User: The target's very first residue, a methionine, lies against a binder loop and pairs with it backbone to backbone. The target is a HicB family antitoxin from a type II toxin-antitoxin system, with this sequence: MKLTVDIHKGEKFFIARVPELGVTTQGKTRQEAKKNLKEAVQLHLESMVEYMIEKGNVKFSNNRVISLSK

The starting nanobody, numbered sequentially along its chain, is: QVQLQESGGGLVQAGGSLRLSCAVSGSISDIIPMDWYRQAPGKQRELVASLFGTGRTKYADSVKGRFTITRDNAKNTVYLQMNSLKPEDTAVYYCHALVEEIEDSETLFFYWGQGTQVTVSS

The predicted pose of the binder on its target:
């Protein structure tokens, strides 16, 4: 499974996204924007893991970890 | 090419301990989280422990206090110390990681290891 890293320059800042997770960050340089993006991805995954642990067992779909609603 | 290889599984009596290792090889620039999962026969694969790049860890309730995930950054290896093992811990244990590769800065890939069997007898 893969996550897409999309980085482009906006008007004043570089914009970095992982669309599969709905994560967007920015930075004054491409490297800063990417560093901020990787940190945001880590926090997003940590929140998903906390949710999965709180809700019990999880099911894989398309090599992704997804939470079970029950 | 990136590969995850688990080792350290085996047969152990209840109350015993094992230490699993997961070595990551290949042209990698970063490993964002590393996790351990397990799958018992006839059951869904479940999360056991996660280690994030921040150093934070998370554990399934069923293993909390008994299992410890750690990382050796110099070796690109993550460990799962399993203490006070129970028959219900019997499963194939899988390493899982999100990896940034040196040659592909526009993609992050999830990788699975092949698994290592842990069997806990009563």

How do they meet?

Advisor: The binder's CDR3 runs alongside target M1 to V5, while CDR1 and CDR2 cover a helical face from target K38 to I53. Every structure and binding change here is computed by a model, with nothing measured. Mutations are always in the binder, and each candidate is compared with the parent, the best design so far.

User: In CDR3, L98 rests on target L3 and T107 on target K2. Where does a candidate with L98→F and T107→A land relative to the parent?

Advisor: Below it, by prediction, so neither mutation is kept. No reliable binding arrangement emerges. The ring may crowd target L3, but the two effects can't be separated.

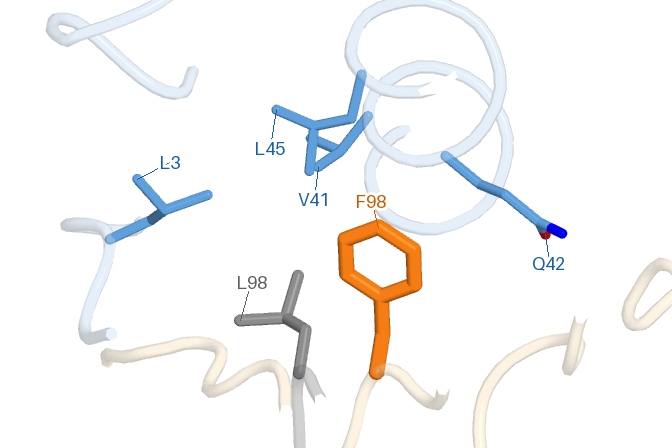
L98→F near target L3, V41, Q42 and L45, with the old side chain gray, the new one orange and target residues blue. Only one of the repeated predictions is pictured each time, with dashes for its possible hydrogen bonds; the text goes by what most predictions agree on, which may be fewer bonds.

User: In CDR2, T54 has a backbone hydrogen bond with target Q42, and K58 lies across target E46, V49 and E50, forming a salt bridge with E50. Do T54→R and K58→F damage binding?

Advisor: They don't; predicted binding improves, and this becomes the parent. The pose shifts. R54 only grazes target L43, while F58 keeps the lysine's neighbors and adds target I53. Binder R56 takes over the E50 salt bridge. Plausibly the ring covers the greasy patch while that arginine handles the charge.

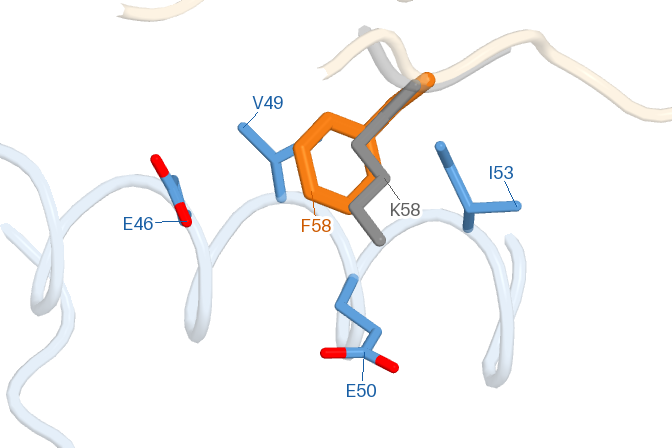
K58→F with target E46, V49, E50 and I53.

User: In CDR3, E106 pairs its backbone with target V5 and forms a salt bridge with target R30, while F109 leans on target K2. Is it true that E106→N and F109→T leave binding unaffected?

Advisor: No, predicted binding rises sharply, and both are carried forward. N106 keeps the backbone pairing but loses the salt bridge. T109 still touches K2, though binder T107 no longer does. These contacts don't explain the gain, and neither mutation can be credited alone.

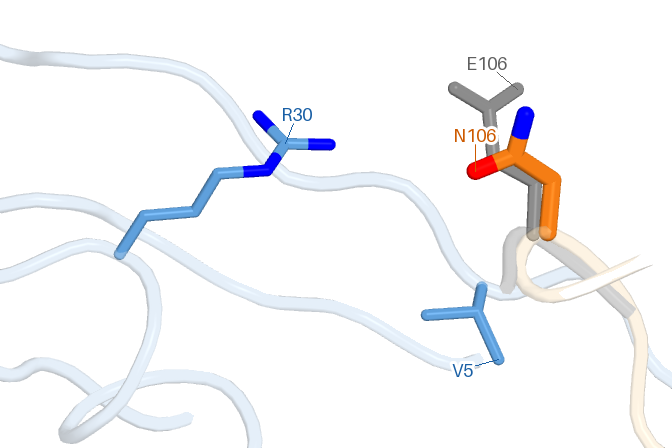
E106→N with target V5 and R30.

User: F58 covers target E46, V49, E50 and I53. In CDR3, L108 pairs its backbone with target L3 and touches target V5. With F58→L and L108→F, how would the binder fare?

Advisor: Likely on par with the parent, which stays. L58 reaches only V49 and E50, while F108 keeps its contacts and adds target V18, K34 and K38. A loss at one position may offset a gain at the other.

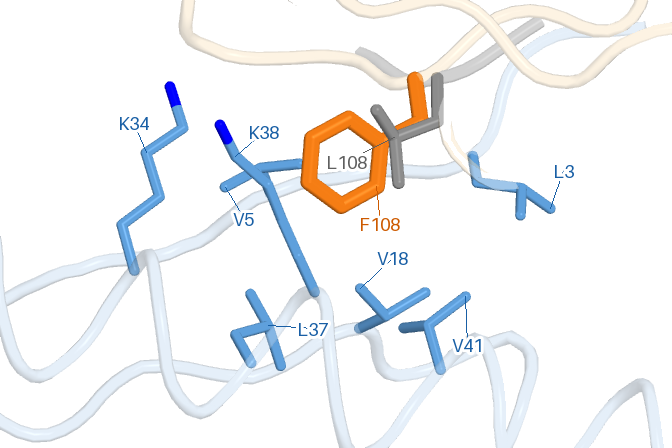
L108→F with target L3, V5, V18, K34, L37, K38 and V41.

User: CDR2's G53 has a backbone hydrogen bond with target Q42, and L98 sits against target L3. Which way does affinity move with G53→W and L98→M?

Advisor: Steeply downward in the model, so both are dropped. W53 lies against target E39 and Q42 without the hydrogen bond, and M98 trades L3 for target V41 and L45. Glycine may let the loop approach the helix closely, though the methionine could share the blame.

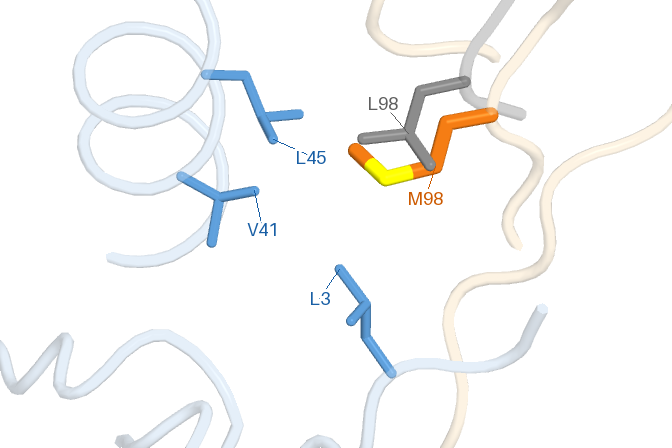
L98→M with target L3, V41 and L45.

User: E100, in CDR3, forms salt bridges with target K34 and K38. Is the E100→Y candidate a worse binder than the parent?

Advisor: Yes, it is predicted to be far worse, and E100 stays. The model can't place the binder with confidence. A bulky, neutral ring presumably cannot replace a negative charge between lysines.

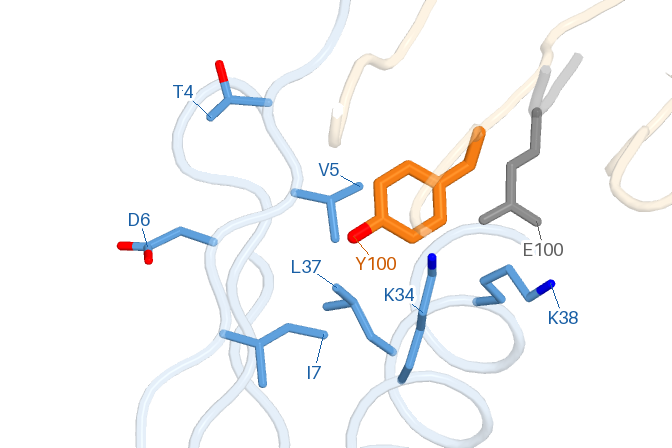
E100→Y, laid onto the parent's pose, near target K34, L37 and K38.

User: CDR1's I32 touches target K38 and Q42. CDR3's F110 pairs its backbone with target M1 and nestles against target M1, L3 and L45. Where do I32→L and F110→Y land?

Advisor: On par in the predictions, so the parent stands. L32 keeps the same neighbors. Y110 holds M1 but loses L3 and L45, perhaps because its hydroxyl suits that greasy spot poorly. New contacts elsewhere, including binder L47 with target F60, may compensate.

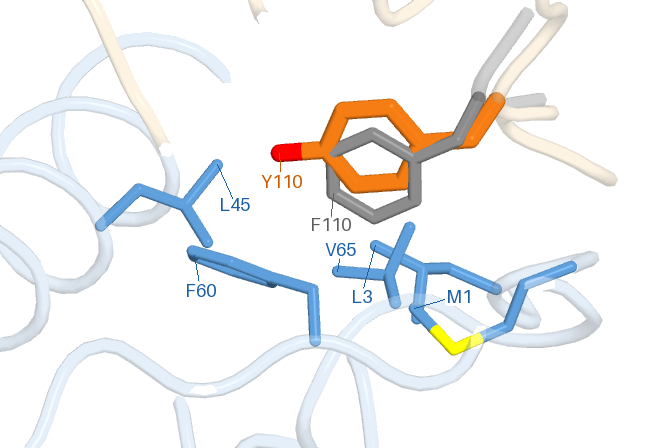
F110→Y with target M1, L3, L45, F60 and V65.

User: CDR2's F52 spans target Q42, L45, E46 and V49, and F58 covers target E46, V49, E50 and I53. Do F52→R and F58→N damage binding?

Advisor: They do; predicted binding suffers badly, and neither is kept. R52 forms salt bridges with E46 and E50, but binder R56 loses its own to them, and N58 merely brushes E50 and I53. The new arginine seems to displace an existing one while nonpolar cover is lost.

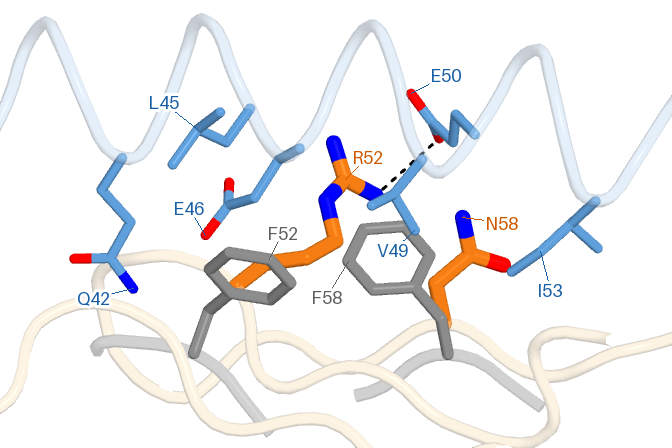
F52→R and F58→N with target Q42, L45, E46, V49, E50 and I53.

User: N106 pairs with target V5 through its backbone. Is it true that N106→I leaves binding unaffected?

Advisor: No, predicted binding drops steeply, with no dependable docked structure, so N106 remains. Glutamate and asparagine both support the pairing. Isoleucine, nonpolar and branched close to the backbone, may disturb the loop's shape.

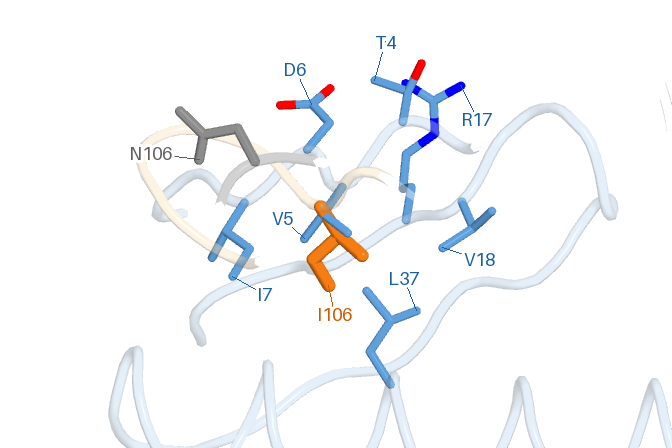
N106→I, laid onto the parent's pose, near target T4, V5, D6 and I7.

User: G53 hydrogen bonds with target Q42, and E100 bridges target K34 and K38. How would the binder fare with G53→Y and E100→Y?

Advisor: Likely far worse than the parent, which is retained. No trustworthy complex is predicted. E100→Y does that alone, so this says little about position 53.

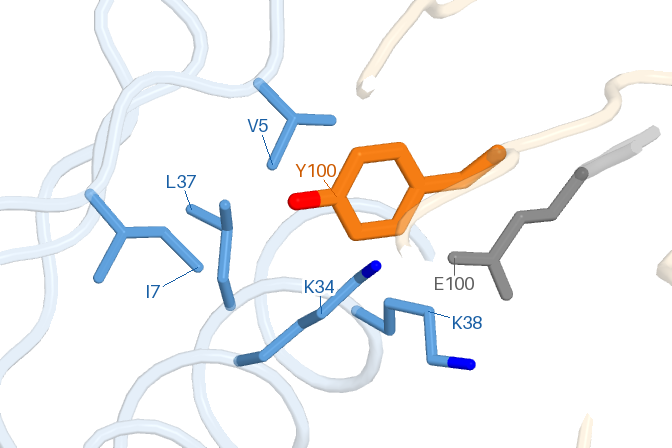
E100→Y, laid onto the parent's pose, near target V5, I7, K34, L37 and K38.

User: T107 now only skims target L3 and V5. Which way does affinity move with T107→V?

Advisor: It essentially stays put in the model, and the parent is unchanged. Valine has a similar shape and skims the same residues, suggesting that the hydroxyl contributes little.

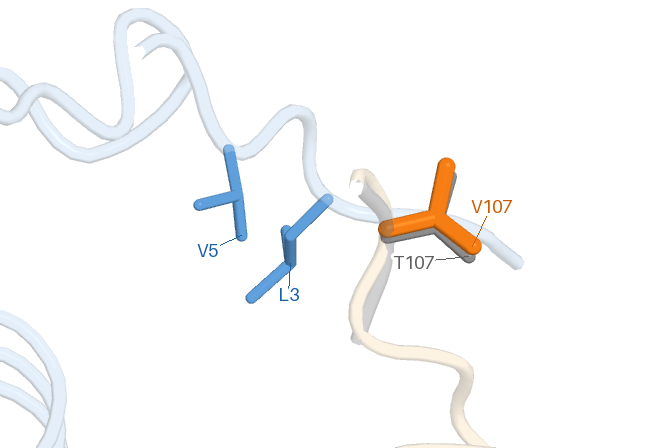
T107→V with target L3 and V5.

User: I32 lies against target K38 and Q42, and T107 has those faint contacts with target L3 and V5. Is a candidate with I32→L and T107→A worse than the parent?

Advisor: No, it is predicted to be better and becomes the parent. L32 keeps its neighbors. A107 touches target K2 as binder T109 eases away, and binder D104 gains a salt bridge with K2. The smaller side chain may let CDR3 settle differently, but neither mutation appears alone.

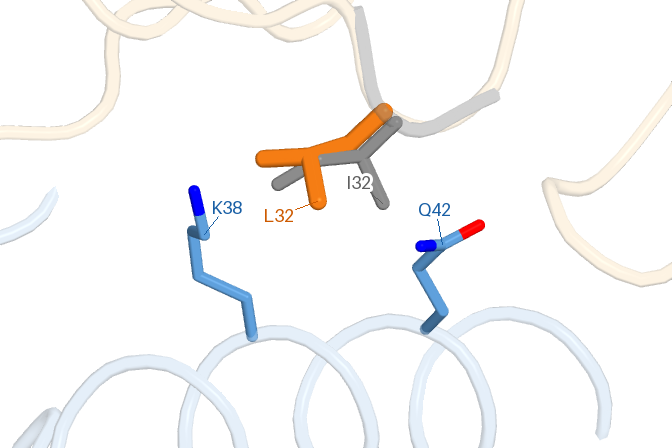
I32→L with target K38 and Q42.

User: R54 just grazes target E39, while F58 covers target E46, V49, E50 and I53. Where do R54→N and F58→N land?

Advisor: About level, by prediction, so neither is adopted. N54 faintly touches target L43 and E46, and N58 keeps only V49. The ring at 58 thus seems replaceable, which points to F52→R as the likelier cause of the earlier loss with F58→N.

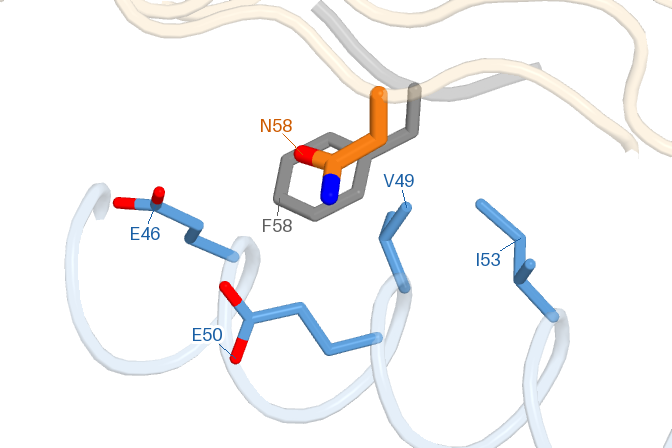
F58→N with target E46, V49, E50 and I53.

User: CDR2's Y59 scarcely reaches target I53, and T109 lightly touches target M1 and K2. Do Y59→F and T109→I damage binding?

Advisor: They don't; predicted binding is stable, and the parent stays. F59 remains marginal, and I109 sits more firmly on K2. Both side chains probably lie at the interface's edge.

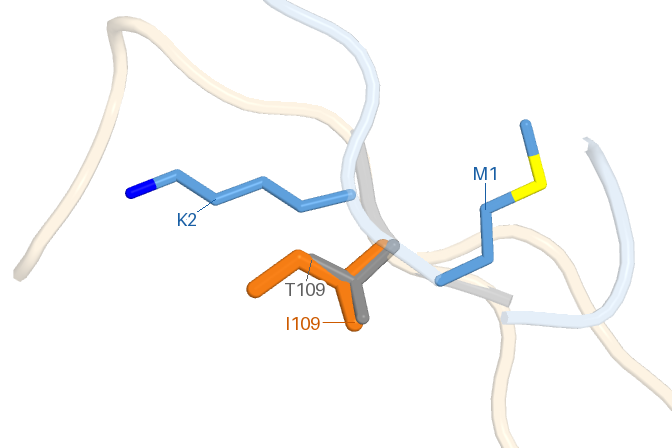
T109→I with target M1 and K2.

User: CDR1's P33 rests against target Q42 and L45. Is it true that P33→L leaves binding unaffected?

Advisor: No, predicted binding rises, making this the parent. L33 has no lasting target contact, yet binder D30 closes on target K38, and binder R54 gains contact and a backbone hydrogen bond with Q42. Binder Y37 and W112 leave target F60. The benefit seems indirect: removing the rigid proline may let the loops reseat.

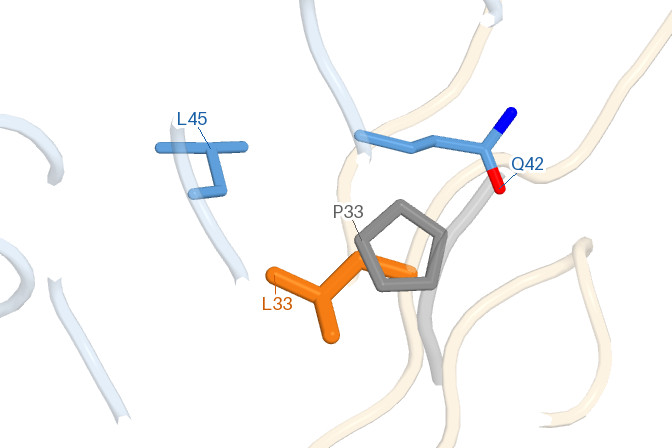
P33→L with target Q42 and L45.

User: R54 now has that backbone bond with target Q42, lies against target Q42 and L43, and forms a salt bridge with target E46. How would the binder fare with R54→N?

Advisor: Likely worse, so R54 stays. N54 offers only a hydrogen bond to E46, lacking arginine's reach and charge. The same mutation looks neutral earlier, alongside F58→N, probably because R54 is hardly engaged in that parent.

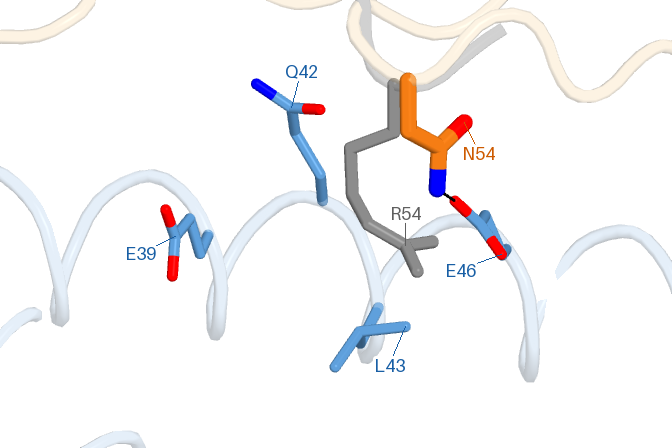
R54→N with target E39, Q42, L43 and E46.

User: Which design is best overall?

Advisor: The one carrying I32→L, P33→L, T54→R, K58→F, E106→N, T107→A and F109→T. It is predicted to bind far better than the start, with a confidently modelled interface. Its sequence is: QVQLQESGGGLVQAGGSLRLSCAVSGSISDILLMDWYRQAPGKQRELVASLFGRGRTFYADSVKGRFTITRDNAKNTVYLQMNSLKPEDTAVYYCHALVEEIEDSNALTFYWGQGTQVTVSS

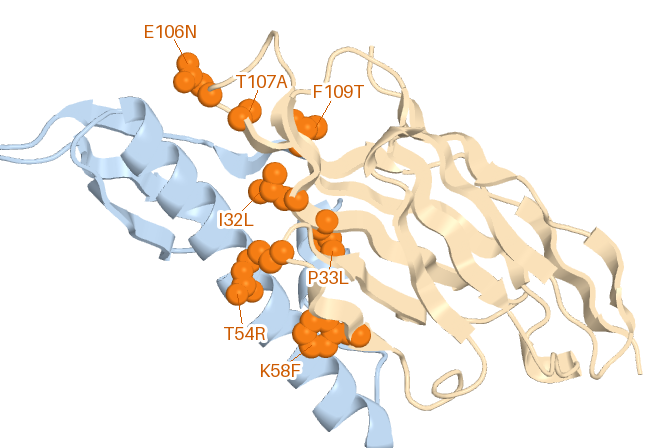
The final complex, with the target pale blue, the binder pale orange and side chains that differ from the start as orange spheres.

User: What does this target want from a binder?

Advisor: The predictions favor a CDR3 that pairs backbones with target M1, L3 and V5, through binder F110, L108 and a small polar N106, with nonpolar L98 and F110 against target L3. They favor complementary charges too: binder E100 for target K34 and K38, helped by binder D30, and binder R54 and R56 for target E46 and E50. On the helix, they favor an aromatic binder F52 over target L45 and V49, binder G53 close to target Q42, and leucine over proline at binder position 33. Binder positions 58, 59, 107 and 109 look more tolerant.

They disfavor tyrosine at binder 100, isoleucine at 106 and, in the final setting, asparagine at 54. Less certainly, since these come only in paired mutations, they disfavor arginine at 52, bulk at 53 and replacing L98.